Interviewer: The target is a bacterial type II toxin-antitoxin toxin of the death-on-curing family: MTSWRWLSEKFILAVHDEHIAVHGGSEGIRDPGLLSSALARPQNLLAYSSPNIFDLAAAYAFGIIRNHPFVDGNKRTSFLAAYVFLDVNEWELIAPETEE

The starting binder is a nanobody, numbered sequentially along its chain: QVQLQESGGGLVQAGDSLRLSCTTSGSTSNIAAMGWFRQAPGEEREFGASIIGRRLTFYADSVKGRFTISRDNAKNTVYLQMNSLKAEDTAVYYCAARDVRRSYGRFGYDYWGQGTQVTVSS

Where do they meet?

Designer: The structures and binding outcomes here are computational estimates, and none has been measured. The site is mostly helical. The binder's CDR3 loop covers target Phe11 and reaches the loop at Ser8, CDR2 lies against target Phe79, Leu80 and Tyr83, and CDR1 touches target Arg5. Binder Ser50, Arg98 and Tyr109 all make polar contacts with target Glu18.

Interviewer: What happens with Arg101 to Ser in CDR3?

Designer: Arg101 uses its backbone to hydrogen-bond to target Ser8. The change is predicted to be tolerated, without gain, so the starting design remains the running best. Serine only grazes target Trp6 and Ser8, and the long arginine side chain probably contributes little.

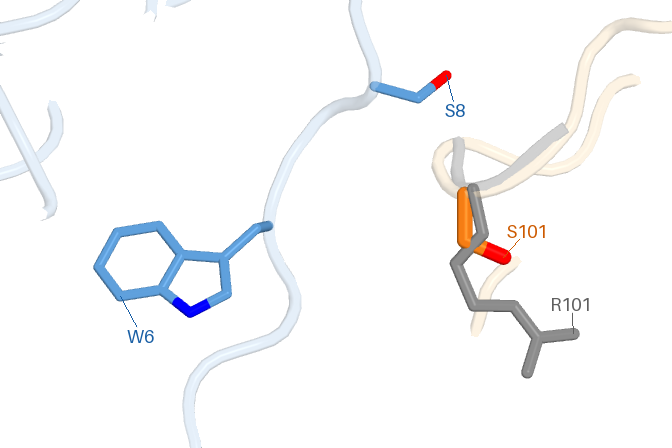
Binder Arg101 to Ser near target Trp6 and Ser8, with the old side chain gray, the new one orange and target residues blue. These views use one predicted model apiece and draw its polar contacts as dashes; the text counts only contacts that most of the models share.

Interviewer: And Asp99 to Ser, in the same loop?

Designer: Asp99 hardly reaches target Phe11. This mutant is expected to be a far weaker binder and is dropped. It cannot be placed reliably on the target. With so little direct contact to lose, the aspartate may matter for holding CDR3 in shape.

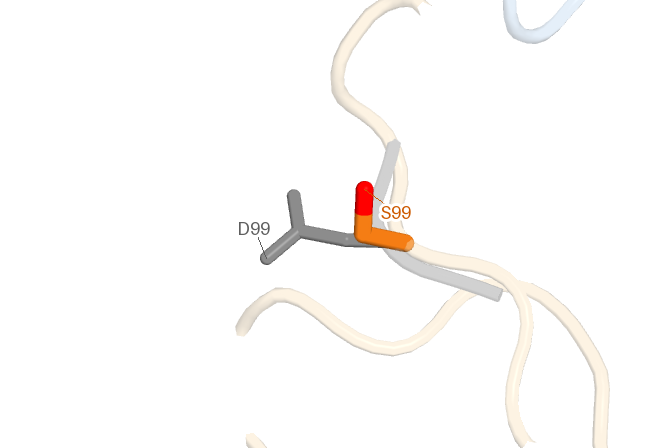
Binder Asp99 to Ser, laid onto the earlier pose, with no target residue close enough to draw.

Interviewer: What about Ser103 to Gly?

Designer: This CDR3 serine rests against target Lys10 and Phe11. Glycine is predicted to be advantageous, and the mutant becomes the running best. Gly103 only brushes those residues, but binder Arg102 gains backbone hydrogen bonds to target Ser8 and Phe11, while Arg101 loses its bond to Ser8. Glycine's small size and flexibility probably let the loop settle differently.

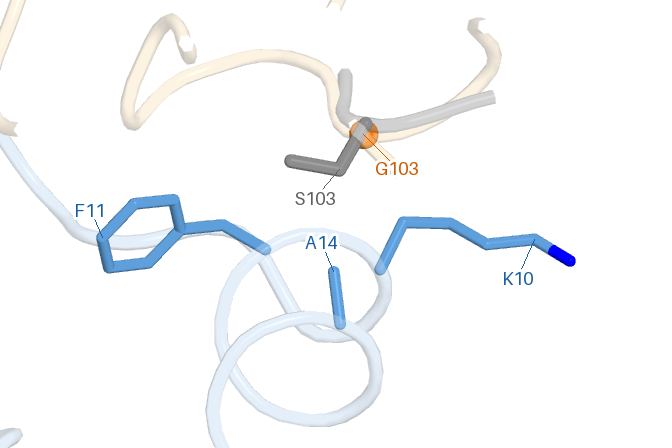
Binder Ser103 to Gly beside target Lys10, Phe11 and Ala14.

Interviewer: How does Asn30 to Gln fare in CDR1?

Designer: Asn30 lies against target Arg5. The change is predicted to be severely damaging, so asparagine stays. Glutamine still touches Arg5, and binder Ile52 gains contact with target Val15, but framework Lys75 loses its salt bridge to target Asp87. The extra methylene may disturb how the binder sits, though the contacts hardly explain so large an effect.

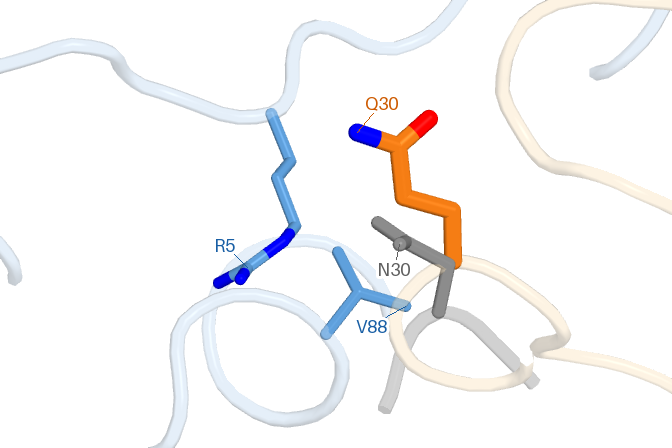
Binder Asn30 to Gln near target Arg5 and Val88.

Interviewer: Suppose Leu56 to Ile comes with Tyr104 to Gly.

Designer: Leu56 in CDR2 touches target Tyr83, and Tyr104 in CDR3 leans on target Lys10. The mutant is expected to be a stronger binder, and both changes carry forward. Ile56 contacts target Phe79, Leu80 and Tyr83, while Gly104 scarcely meets Lys10. Isoleucine's branching may suit that hydrophobic patch, or a second glycine may relax CDR3; their contributions cannot be separated.

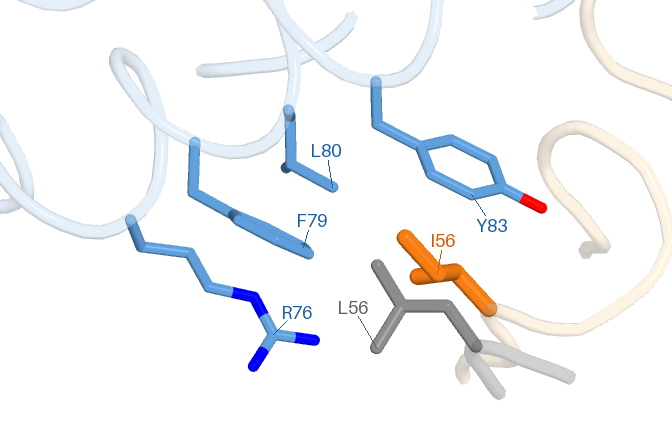
Binder Leu56 to Ile beside target Arg76, Phe79, Leu80 and Tyr83.

Interviewer: What of Ala32 to Pro with Arg98 to Ala?

Designer: Ala32 in CDR1 sits against target Phe11 and Val84. Arg98 in CDR3 lies along target Phe11 and Ala14 and forms a salt bridge with Glu18. The pair is predicted to be highly damaging and is discarded. Pro32 adds contact with target Val88, but Ala98 retains only Phe11. Binder Lys75 also loses its salt bridge, and Arg102 its bond to Phe11. Losing the charge beside Glu18 is a plausible cause, although proline could also distort CDR1.

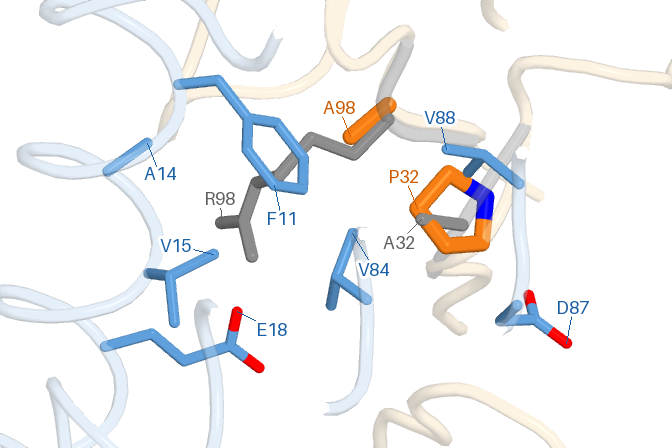
Binder Ala32 to Pro and Arg98 to Ala among target Phe11, Ala14, Glu18, Val84 and Val88.

Interviewer: And Ser50 to Thr together with Asp99 to Glu?

Designer: Ser50 in CDR2 hydrogen-bonds to target Glu18, while Asp99 just skims target Phe11. A much weaker binder is expected, and neither change is kept. Thr50 preserves the bond and presses against Glu18, Glu99 has no stable target contact, and binder Asn30 leaves target Arg5. Both changes keep the functional group but add a carbon, so crowding or altered loop geometry could be responsible.

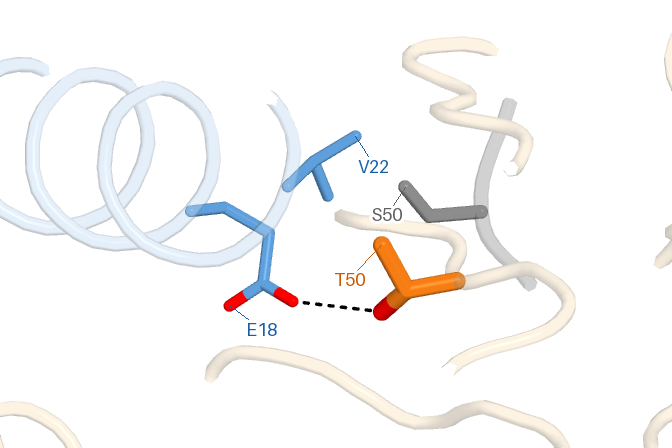
Binder Ser50 to Thr beside target Glu18 and Val22.

Interviewer: What does Ser29 to Trp do?

Designer: This CDR1 serine hydrogen-bonds to target Arg5. Tryptophan is predicted to be tolerated, leaving the running best as it is. It lies against Arg5 in place of the hydrogen bond, perhaps an even trade at a position with room to spare.

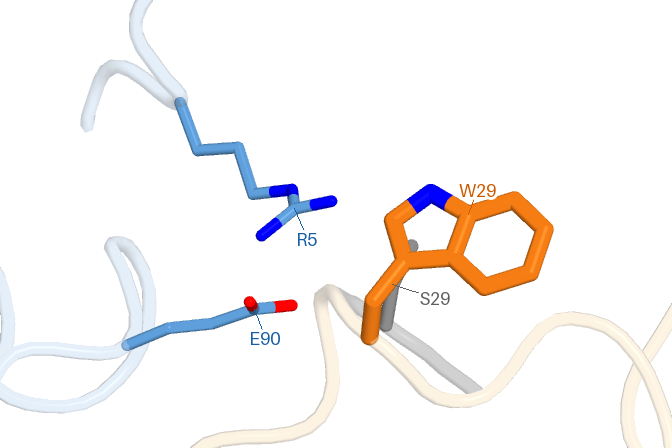
Binder Ser29 to Trp near target Arg5 and Glu90.

Interviewer: How about Arg54 to Thr plus Tyr109 to Phe?

Designer: In the running best, CDR2's Arg54 forms a salt bridge with target Glu92, and CDR3's Tyr109 touches and hydrogen-bonds to target Glu18. The mutant is expected to bind about equally well and is not adopted. Thr54 merely grazes target Tyr83, Phe109 hardly meets Glu18, and framework Phe47 loses contact with Glu18. Neither lost polar interaction seems essential, unless the changes offset each other.

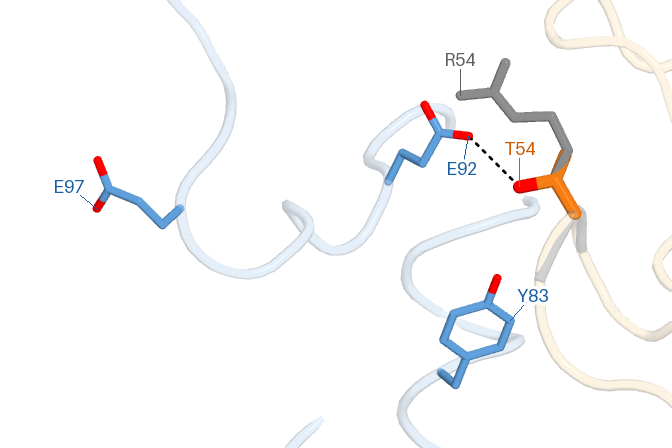
Binder Arg54 to Thr near target Tyr83, Glu92 and Glu97.

Interviewer: And Arg54 to Asn with Arg98 to His?

Designer: These arginines pair with target Glu92 and Glu18, respectively. The combination is predicted to be damaging, so both arginines stay. Asn54 brushes target Tyr83, and His98 keeps contact with target Phe11 and Ala14, but both salt bridges disappear. Since the previous mutant tolerates losing Arg54, suspicion falls on position 98, though this pair does not isolate it.

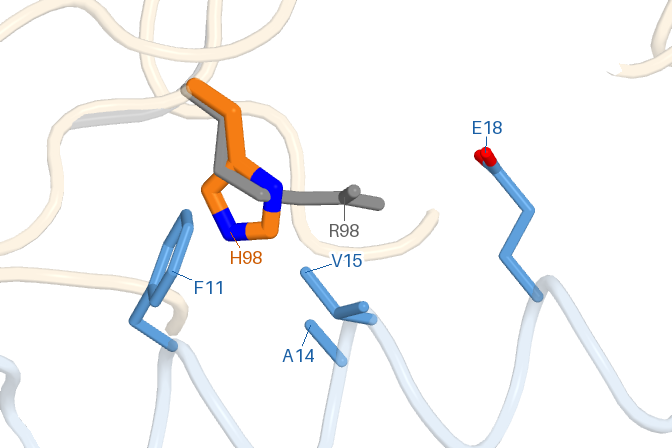
Binder Arg98 to His beside target Phe11, Ala14, Val15 and Glu18.

Interviewer: What follows from Gly103 to Pro?

Designer: Gly103 lightly touches target Lys10, Phe11 and Ala14. With proline, the design is expected to be a far weaker binder, and glycine is retained. No dependable bound arrangement emerges. Proline's ring adds bulk and restricts the backbone, probably excluding the loop shape that glycine allows.

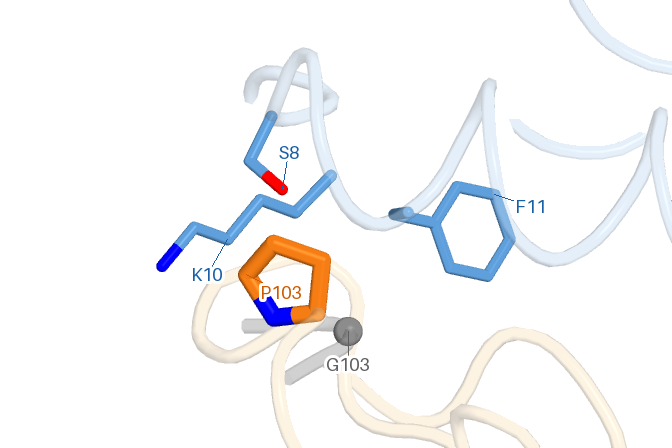
Binder Gly103 to Pro, laid onto the earlier pose, near target Ser8, Lys10 and Phe11.

Interviewer: What about Ala32 to Tyr alongside Gly103 to Glu?

Designer: Ala32 nestles against target Phe11 and Val84, and Gly103 skims target Lys10, Phe11 and Ala14. Together the changes are predicted to be very damaging and are set aside. The mutant's placement is too uncertain to assign contacts. Either larger side chain might crowd the region around Phe11.

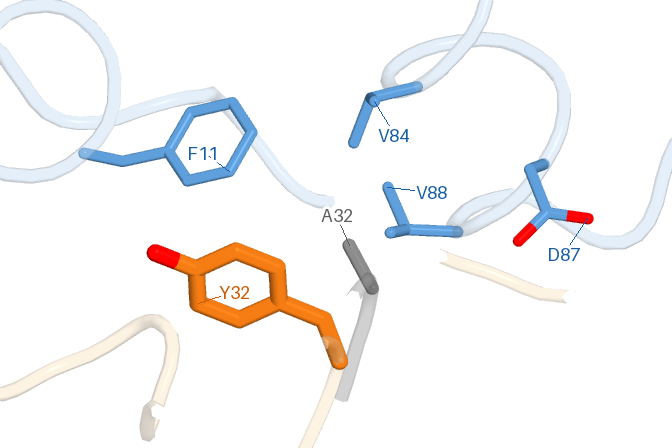
Binder Ala32 to Tyr near target Phe11, Val84, Asp87 and Val88.

Interviewer: How does Arg102 to Lys compare?

Designer: Arg102 in CDR3 hydrogen-bonds through its backbone to target Ser8 and to the backbone of Phe11. Lysine is predicted to be tolerated but no better, so arginine remains. Both bonds persist, as seems reasonable when the main chain makes them and the side chain stays long and positive.

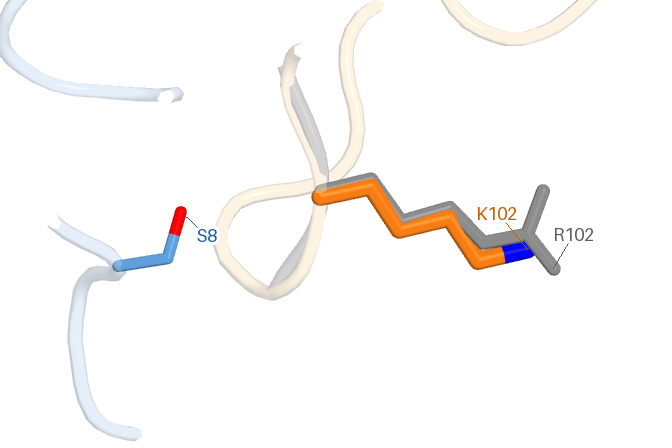
Binder Arg102 to Lys beside target Ser8.

Interviewer: And Phe58 to Tyr in CDR2?

Designer: Phe58 rests on target Val22 and His23. This mutant is expected to be a stronger binder and takes over as the running best. Tyrosine keeps those contacts, adds target His19, and hydrogen-bonds to both His19 and Arg76. A hydroxyl probably suits this partly polar patch better than a bare ring does.

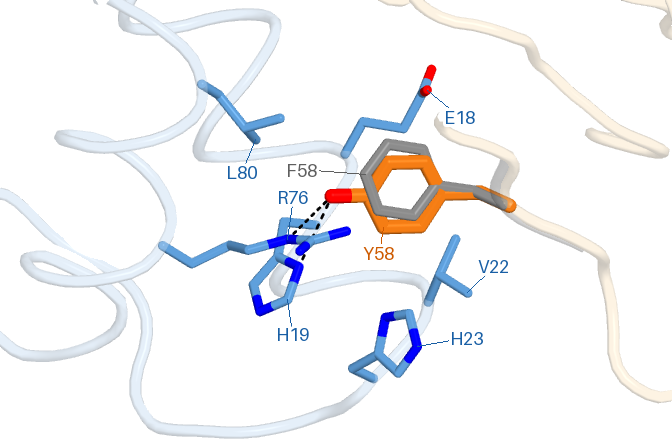
Binder Phe58 to Tyr among target His19, Val22, His23 and Arg76.

Interviewer: What if that position then goes from Tyr58 to Ser?

Designer: Tyr58 bonds to target His19 and Arg76 and covers Val22 and His23. The change is predicted to be tolerated, with no advantage, so tyrosine stays. Serine makes only faint contact with Val22 and His23 and lacks both hydrogen bonds. The contacts do not explain this tie. Polarity may matter more here than the ring or those particular bonds.

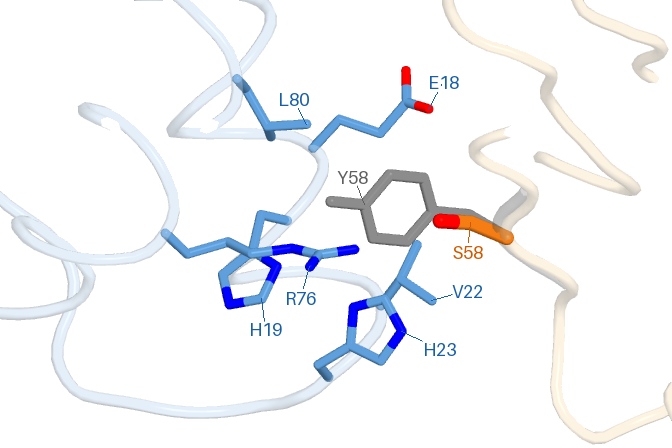
Binder Tyr58 to Ser among target His19, Val22, His23 and Arg76.

Interviewer: How does Ser29 to Trp fare with Tyr58 in place?

Designer: Ser29 still hydrogen-bonds to target Arg5. Binding is again expected to be about unchanged, and serine is kept. Tryptophan once more rests against Arg5, suggesting that either kind of contact serves.

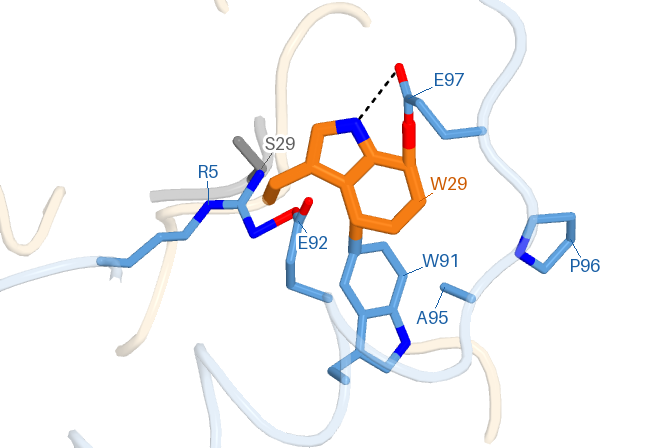
Binder Ser29 to Trp near target Arg5, Trp91 and Glu92.

Interviewer: And Arg98 to Lys with Tyr109 to Arg?

Designer: Both original residues engage target Glu18, and Arg98 also lies along target Phe11 and Ala14. The pair is predicted to be strongly damaging and is not carried forward. Both new side chains form salt bridges with Glu18, and Lys98 adds one with target Asp17, but its contacts with Phe11 and Ala14 are gone. The binder shifts: its Arg54 reaches target Asp87, while Asn30 leaves target Arg5 and Ile52 leaves target Leu80. Extra charge pairs apparently cannot replace the original fit, though neither change can be blamed alone.

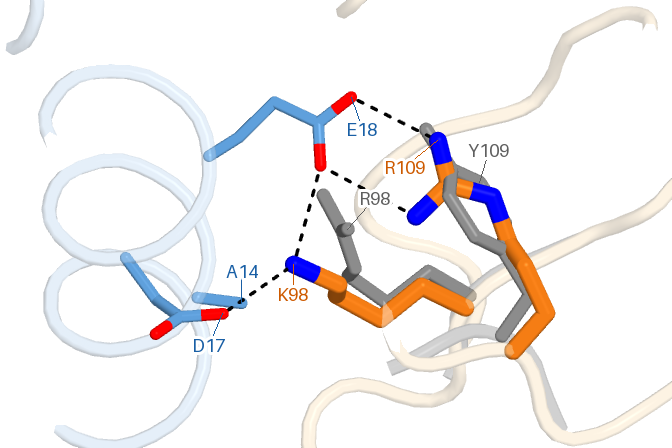
Binder Arg98 to Lys and Tyr109 to Arg near target Ala14, Asp17 and Glu18, with the old binder laid onto the new pose.

Interviewer: Which design is best overall?

Designer: It combines Leu56 to Ile, Phe58 to Tyr, Ser103 to Gly and Tyr104 to Gly, and is expected to be a far stronger binder than the start, with a confidently modelled interface: QVQLQESGGGLVQAGDSLRLSCTTSGSTSNIAAMGWFRQAPGEEREFGASIIGRRITYYADSVKGRFTISRDNAKNTVYLQMNSLKAEDTAVYYCAARDVRRGGGRFGYDYWGQGTQVTVSS

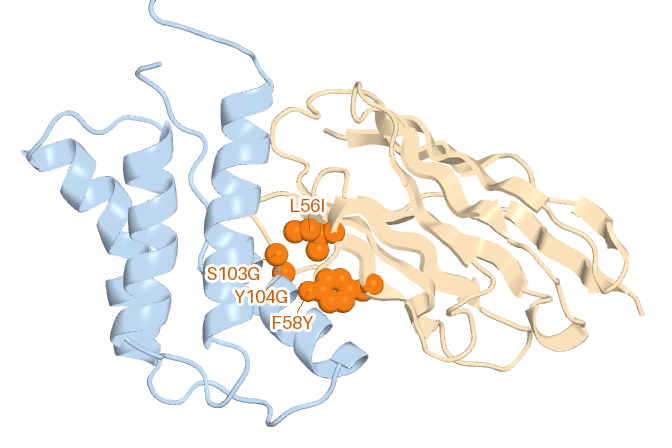
The final complex, with the target pale blue, the binder pale orange and side chains that differ from the start as orange spheres.

Interviewer: What does this target want from a binder?

Designer: The predictions favor a CDR3 whose backbone bonds to target Ser8 and Phe11, through binder Val100 and Arg102, with glycine at 103. Around target Glu18 they favor keeping binder Ser50 and Arg98, the latter offering both charge and nonpolar contact, although that evidence comes from paired changes. In CDR2 they favor tyrosine or serine at 58, and hydrophobic Ile56 against target Phe79, Leu80 and Tyr83, supported only together with Gly104.

Binder positions 29, 54, 101 and 109 allow some variation, as does the side chain at 102. The predictions argue against lengthening Asn30, replacing Asp99 or putting proline at 103, and, less directly, against enlarging Ala32 or trading the fit around target Phe11 for more salt bridges.